Nanobody substitutions against a Sel1 repeat family protein

The target was a Sel1 repeat family protein from Gammaproteobacteria: MNQLNNTFSTWLHIAMLVTVSLSFTACVTTSPKMAEELQLGKRNFEAGYYKRAFQTLLPLAAAGKAEAEYAVGYMYYYGYGVAQDTDTGRFWINKAAEQKYPPAIKALQLMDQQANPAYRAKQQMELITPGVT

The starting nanobody, numbered sequentially along the chain: QVQLVESGGGLVQAGGSLRLSCAASGFPFSVWRMEWYRQAPGKEREGVASISSSGHGTRYADSVKGRFTISRDNAKNTVYLQMNSLKPEDTAVYYCNVAQYLPPPFGRNYWGQGTQVTVSA

The predicted pose of the binder on its target:
């Protein structure tokens, strides 16, 4: 009667493989913990809890998550939850732009325009606010 | 959660006045420059007026200089736009925001619903 035991064992191995495959698929895309922390950082930022948002987002930025890199750079640029530091802000925005993250590419262009003396003179004649206080 | 609630708009005849208010919450209002923007139908949103965190530094679009006055009350987390000598060209939806030259992260729209200002001839 070994065939019934072999058949049952075969179905148990197939069920285990399917379960493991589903786990691998989840791990390949994004770990549940990393996705949860990105969402937490986003919600804290949107709610105005900037220090908590920064503390949550900085490790994700260090791990190379482009959305977090841009958010941390933006927070340094304006001083959200961290002392304002536009050079450090540019560093993080540049890392996101290296990953072709579109908001970061646009931000670098705008930051370069702000530094241009001719553009700054034109800005004095028209309302164009850089967002830096 | 960041909220920006504009009010005080309405229908007014040319030469009239309106006072817009913006109640802000969910961010450190008192440390940031605030701005008023407007968007007329078929046009892009444009900056109208800007005020520093202290309330002492103001800037205006050329089209509104001498007619509009921006102010703020940091105790109430509120920014105001006094609009005098209104013209039909001032017809737009008016929005307030933190000064945001760089794109906001996460692709979020931090804009309120705005308040409609309509100036009839």
């Amino acid at each position: 009667m070994n065939q019934l035991n072999n058949t049952f064992s075969t179905w148990l191995h197939i069920a285990m493989l399917v379960t493991v495959s589903l786990s691998f698929t989840a791990c390949v895309t994004t770990s549940p913990k990393m996705a949860e922390e990105l969402q937490l950082g986003k919600r804290n930022f949107e709610a105005g809890y900037y220090k908590r948002a920064f503390q949550t987002l900085l490790p994700l930025a260090a791990a190379g998550k482009a959305e977090a890199e841009y958010a941390v750079g933006y927070m340094y640029y304006y001083g959200y939850g961290v002392a304002q530091d536009t050079d450090t802000g540019r560093f993080w925005i540049n890392k996101a732009a290296e990953q072709k993250y579109p908001p970061a590419i646009k931000a670098l262009q705008l930051m370069d325009q702000q530094a241009n003396p001719a553009y700054r003179a034109k800005q004095q004649m028209e309302l164009i606010t850089p967002g830096v206080t | 959660q960041v909220q920006l609630v504009e009010s005080g708009g309405g229908l007014v005849q040319a030469g009239g006045s309106l006072r817009l208010s913006c109640a802000a919450s969910g961010f450190p209002f008192s440390v940031w420059r605030m701005e008023w923007y407007r968007q007329a139908p078929g046009k892009e949103r444009e900056g109208v007026a800007s005020i520093s965190s202290s309330g002492h530094g103001t800037r205006y679009a050329d089209s509104v200089k001498g007619r509009f006055t921006i102010s703020r009350d940091n105790a109430k987390n509120t920014v105001y736009l006094q609009m005098n000598s209104l013209k039909p060209e001032d017809t737009a939806v008016y929005y307030c925001n933190v000064a945001q030259y760089l794109p906001p992260p996460f692709g979020r729209n931090y804009w309120g619903q705005g308040t409609q200002v309509t100036v009839s001839a």

All structures and binding effects described here were predicted by computation, and none was measured in a laboratory.

1. The first candidate, P104G/Y110T, left predicted affinity about level with the starting design, which remained the baseline. In the binder's CDR3, Pro104 had only grazed target Tyr70 and Tyr74, and glycine did the same. Shortening Tyr110 removed its packing on target Glu46, but binder Gln100 gained contacts with target Tyr78 and Tyr80, possibly offsetting the loss.

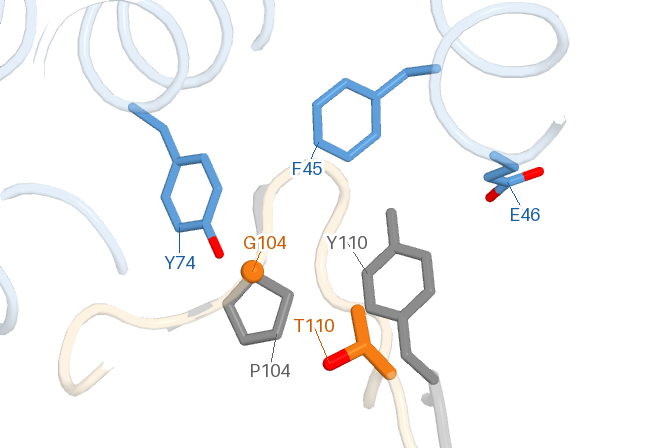
P104G/Y110T near target Phe45, Glu46 and Tyr74, with old side chains in gray, new ones in orange and target residues in blue. Here and below, any dashes link polar atoms that lie close in one sampled model; only those that persist from model to model count as bonds in the text.

2. With P28N/P104G/R108N, predicted affinity hardly moved, and the baseline stood. The pose shifted, and CDR1 gave up its packing on target Tyr50. In CDR3, Asn108 kept arginine's contact with target Glu46 and hydrogen-bonded to it, suggesting that a positive charge was dispensable there.

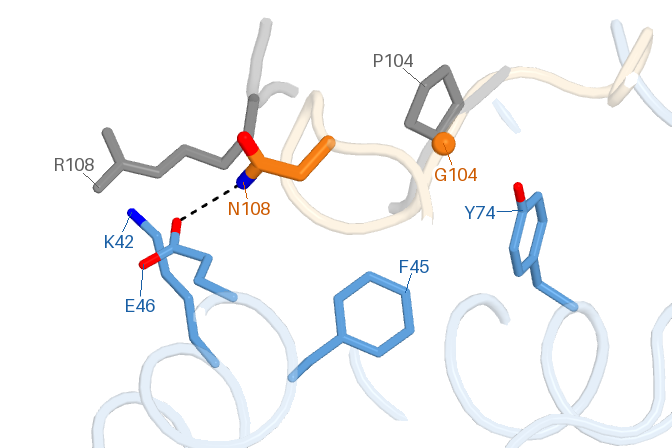
R108N and P104G with target Lys42, Phe45, Glu46 and Tyr74.

3. V98P/P105G/F106N, all in CDR3, made predicted affinity fall, and was dropped. Binder Pro105 and Phe106 had covered a largely hydrophobic target patch including Phe45, Leu57 and Ala71. Glycine and asparagine offer little to such a surface, and Pro98 may have distorted the loop's base, but no reliable pose emerged to test either idea.

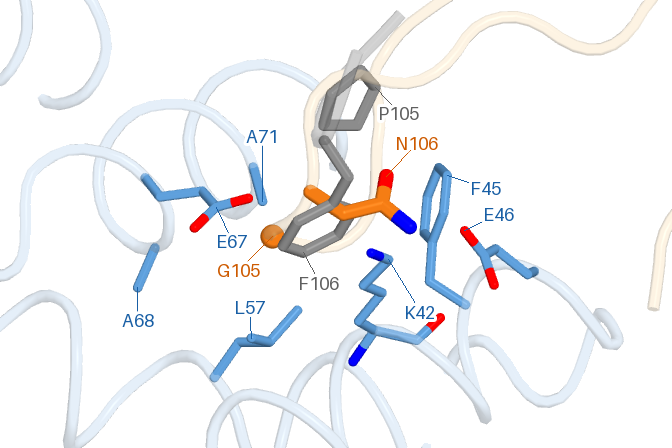
F106N and P105G, laid onto the baseline pose, near target Lys42, Phe45, Leu57 and Ala71.

4. G26V/G47W/F106G produced no appreciable change in predicted affinity and was not kept. Neither CDR1 Val26 nor framework Trp47 held a contact. Removing the Phe106 ring cost its packing on target Lys42, Phe45, Leu57, Glu67 and Ala71, a loss that was surprisingly well tolerated. In the shifted pose, binder Gln100 engaged target Tyr78 and Tyr80, which may have compensated.

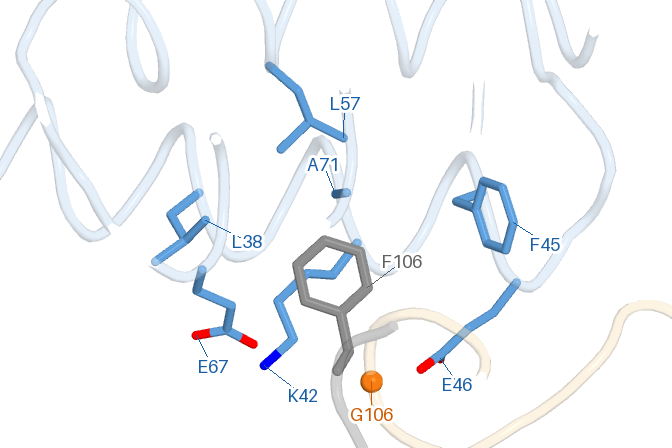
F106G with target Lys42, Phe45, Leu57, Glu67 and Ala71.

5. Predicted affinity also held steady for A49Y/Y101M/P104V, so the baseline stayed. CDR3 Tyr101 had hydrogen-bonded to target Tyr78 and Leu110 and lain against Leu110, Gln114, Ile128 and Pro130. Methionine lost those bonds but, being flexible and nonpolar, settled against target Tyr77, Leu110, Met111 and Gln114 as the pose moved. Binder Val104 made only glancing contact, and framework Tyr49 nothing lasting.

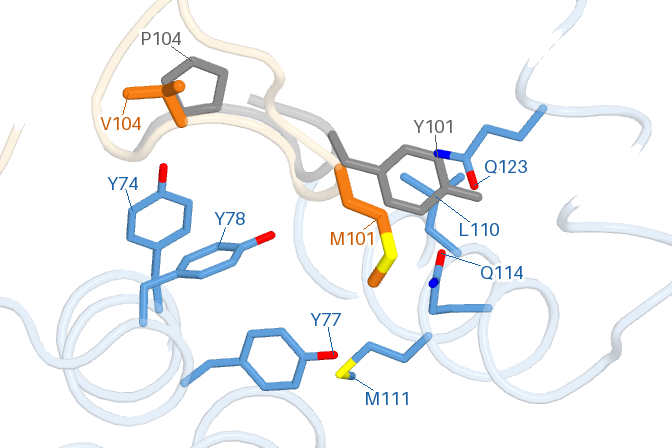
Y101M and P104V with target Tyr74, Tyr77, Leu110, Met111 and Gln114.

6. For Y101G/P103V/F106R/Y110R, predicted affinity decreased sharply, and the candidate was discarded. Binder Pro103 had packed on target Lys106 and Ala107, with a backbone hydrogen bond to target Tyr70. Replacing it while removing three aromatic rings may have both loosened CDR3 and stripped its packing surface. The complex could not be modelled with confidence, and no single substitution could be blamed.

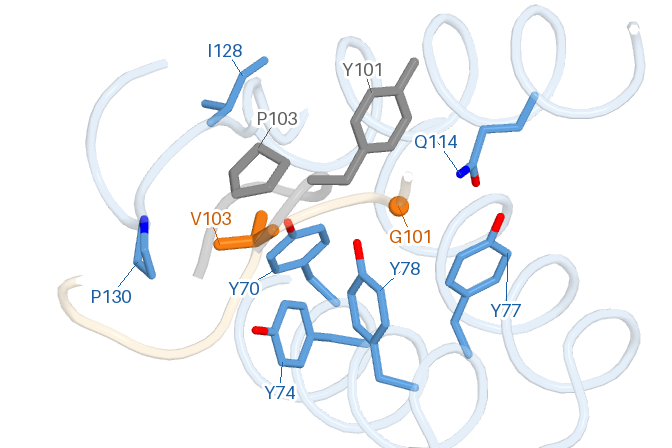
Y101G and P103V with target Tyr70, Tyr78, Gln114, Ile128 and Pro130.

7. G26S/F27L/P105W/F106W left predicted affinity essentially unchanged and was set aside. In a shifted pose, the large ring of binder Trp105 kept proline's partners and took over target Lys42 and Leu57 from position 106, while binder Trp106 lay against target Phe45, Glu46 and Tyr74. The patch apparently accepted more than one hydrophobic arrangement. In CDR1, Leu27 lost phenylalanine's contact with target Tyr50, and Ser26 found no stable partner.

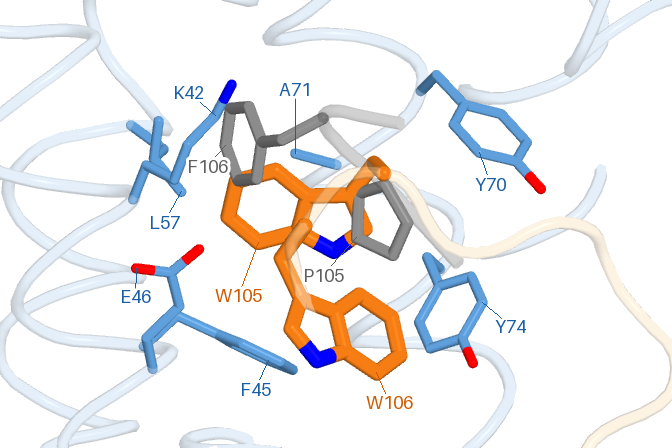
P105W/F106W with target Lys42, Phe45, Glu46, Leu57 and Tyr74.

8. G26Y/F27N increased predicted affinity and became the baseline. In CDR1, Gly26 had merely brushed the target, whereas tyrosine provided a ring that packed on target Lys51. Binder position 27 traded packing on target Tyr50 for an amide hydrogen bond to the backbone of target Gly79. The pose moved, bringing binder Gln3 onto target Tyr50 and binder Gln100 onto target Tyr78. Either substitution, or the repositioning, could have supplied the gain.

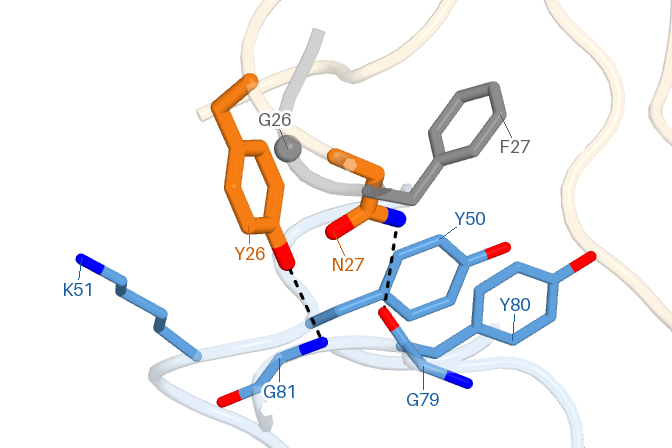
G26Y/F27N near target Tyr50, Lys51 and Gly79, with the old binder laid onto the new pose.

9. Against this baseline, predicted affinity fell with S50G/Y101K, which was not retained. Binder Tyr101 had been packing on target Tyr77, Leu110 and Gln114 and hydrogen-bonding to Tyr77. Lysine kept only the backbone bond to target Tyr78. CDR2 Ser50 had had little contact to lose, but the pose shifted and binder Trp32 left target Tyr78 and Gln84, so the cost may have extended beyond the missing ring.

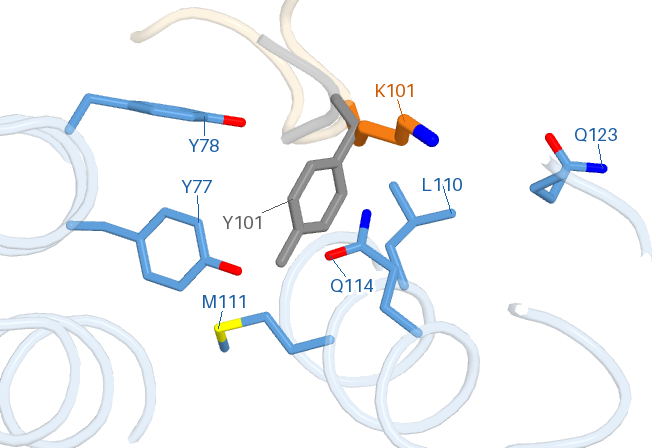
Y101K with target Tyr77, Tyr78, Leu110 and Gln114.

10. Y101K/R108H/Y110T brought a decrease in predicted affinity, leaving the baseline in place. Binder Lys101 scarcely reached the target. His108 lost arginine's salt bridge to target Glu46, and Thr110 lost tyrosine's packing on target Ala47, Gly48 and Tyr50. Binder Gln100 also let go of target Tyr74 and Tyr78. Losing contacts on both flanks of CDR3, with little in return, probably explained the decline.

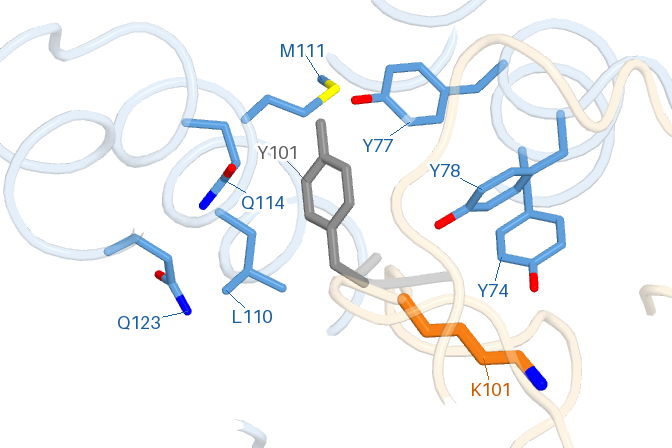
Y101K with target Tyr74, Tyr77, Tyr78 and Leu110.

11. Predicted affinity fell for Y26E/N27S/Y110M, and it too was dropped. Binder Glu26 and Ser27 held no stable contacts, forfeiting the packing on target Lys51 and the bond to target Gly79; glutamate formed no salt bridge with that lysine. Binder Met110 touched target Phe45 in place of Ala47, Gly48 and Tyr50. The disengagement of CDR1 was a plausible cause, though it was not isolated.

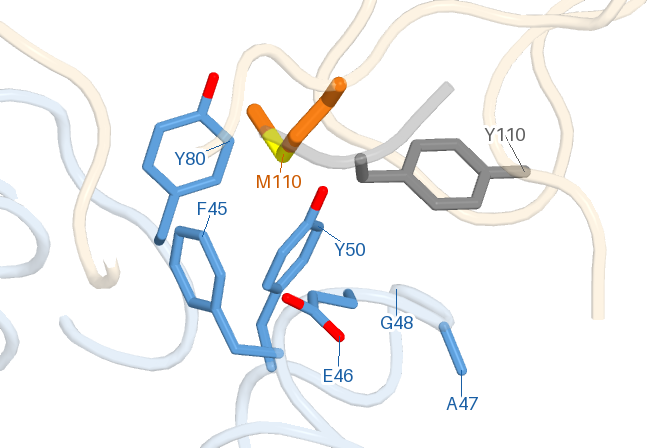
Y110M with target Phe45, Ala47, Gly48 and Tyr50.

12. With N27F/A49R/R108M/Y110T, predicted affinity rose substantially, and this candidate became the baseline. The restored binder Phe27 now packed on target Tyr80 in a shifted pose. Binder Met108 exchanged the salt bridge for packing on target Phe45 and Glu46, a natural fit for a nonpolar chain beside an aromatic ring. Thr110 lost tyrosine's contacts, while binder Gln1 formed backbone-to-backbone hydrogen bonds with target Phe45 and Glu46. The smaller threonine may have made room for the N-terminus, although it had brought no gain in earlier combinations. Framework Arg49 stayed peripheral, and the credit belonged to the set.

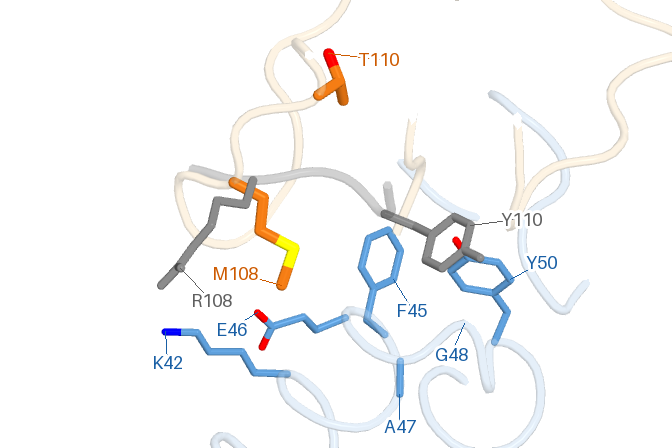
R108M and Y110T with target Phe45, Glu46, Ala47, Gly48 and Tyr50.

13. S53G/A99I/P104Y/F106L caused a steep fall in predicted affinity and was rejected. Binder Leu106 retained only target Glu67 from phenylalanine's pocket, while binder Tyr104 pressed on target Tyr74. The pose changed, and target Phe45 lost its packing with binder Gln1 and Pro105. CDR2 Gly53 and CDR3 Ile99 made little or no contact. Since glycine had been tolerated at binder position 106 earlier, bulk at 104 was a plausible suspect.

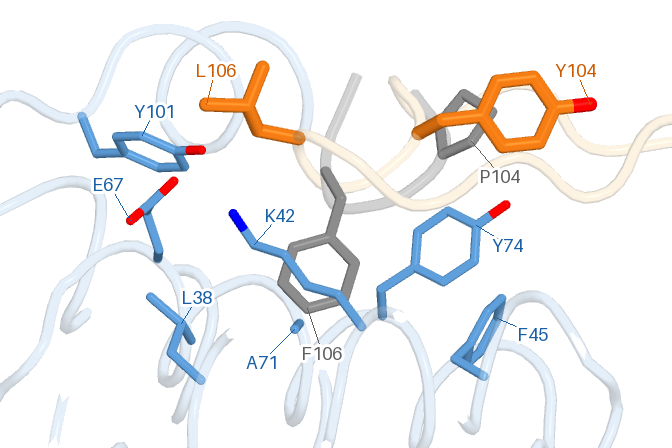
F106L and P104Y with target Lys42, Phe45, Glu67, Ala71 and Tyr74.

14. Predicted affinity decreased markedly with S53N/Q100T/P104Y, so the baseline was kept. Binder Gln100 had packed on target Tyr78 and Tyr80 and hydrogen-bonded to Tyr80; the shorter threonine bonded to target Tyr74 and Tyr78 instead. Binder Tyr104 lay on target Phe45, and binder Gln1 lost its backbone bonds to target Phe45 and Glu46. Asn53 stayed clear of the interface. Both candidates carrying Tyr104 thus disturbed the N-terminus, suggesting that the ring forced a less favorable pose, though it was never tried alone.

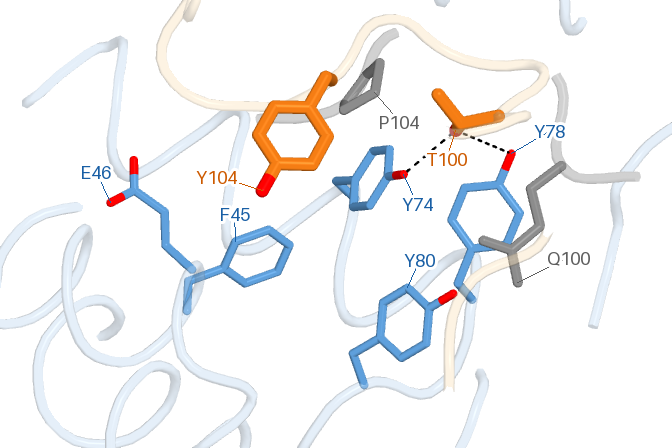
Q100T/P104Y with target Phe45, Tyr74, Tyr78 and Tyr80.

15. P28N/Y101K/P104G raised predicted affinity and was carried forward. CDR1 position 28 had no lasting contact before or after, and Gly104 skimmed target Tyr70 and Tyr74 as proline had. Binder Lys101 kept the backbone bond to target Tyr78 but lost tyrosine's packing on target Gln114 and Pro130. The contacts did not explain the gain. Lysine had appeared in two declines on the previous baseline, where Tyr101 was more engaged, so its effect may have depended on context.

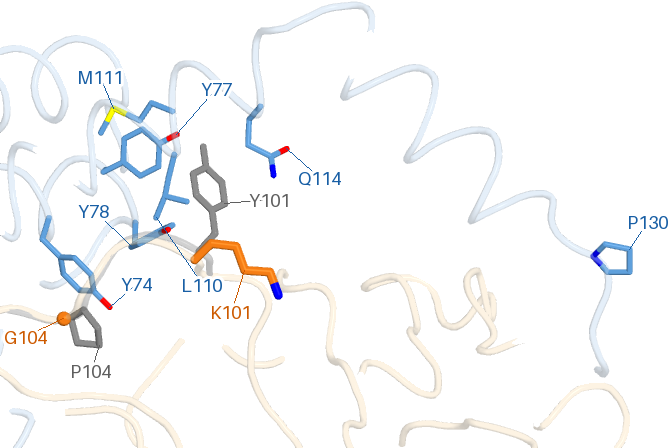
Y101K and P104G with target Tyr74, Tyr78, Gln114 and Pro130.

That candidate was the best overall, with a confidently modelled interface and a large increase in predicted affinity over the start. It carried G26Y/P28N/A49R/Y101K/P104G/R108M/Y110T: QVQLVESGGGLVQAGGSLRLSCAASYFNFSVWRMEWYRQAPGKEREGVRSISSSGHGTRYADSVKGRFTISRDNAKNTVYLQMNSLKPEDTAVYYCNVAQKLPGPFGMNTWGQGTQVTVSA

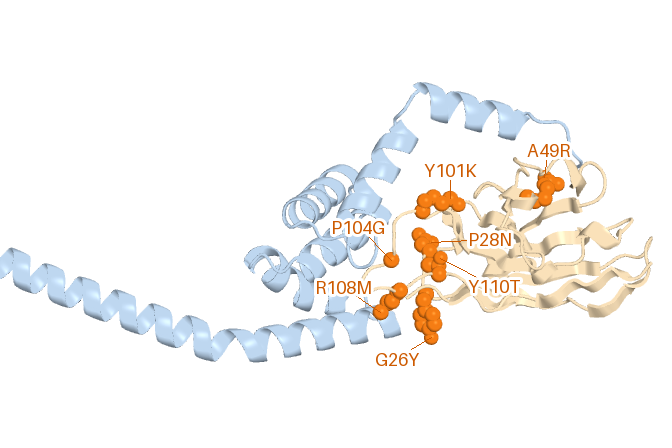
The whole final complex, with the target in pale blue, the binder in pale orange and side chains that differ from the start as orange spheres.

The predictions favored a largely hydrophobic CDR3 spread across the target's tyrosine-rich helices. Binder Leu102, never varied, packed among target Tyr74, Tyr77, Tyr78, Ala107, Leu110 and Met111, and the backbone of binder residues 101 to 103 hydrogen-bonded to target Tyr78 and Tyr70. Binder Pro105, Phe106 and Met108 covered the patch around target Lys42, Phe45, Leu57 and Ala71 with nonpolar side chains, although that patch tolerated some rearrangement.

Beside this core, the favored design placed a long amide, Gln100, and an aromatic ring, Phe27, against target Tyr80, with binder Trp32 on target Tyr78. Binder Tyr26 bonded through its backbone to target Tyr50, and the N-terminal Gln1 paired with the backbone of target Phe45 and Glu46. Small side chains suited binder positions 104 and 110 in this pose, and neither a ring at 101 nor a salt bridge from 108 was required.

The predictions argued against tyrosine at binder position 104, against removing several CDR3 packing groups together, and against changes that pulled CDR1 or the N-terminus off the target. Because every candidate combined substitutions, these preferences remained inferences about combinations.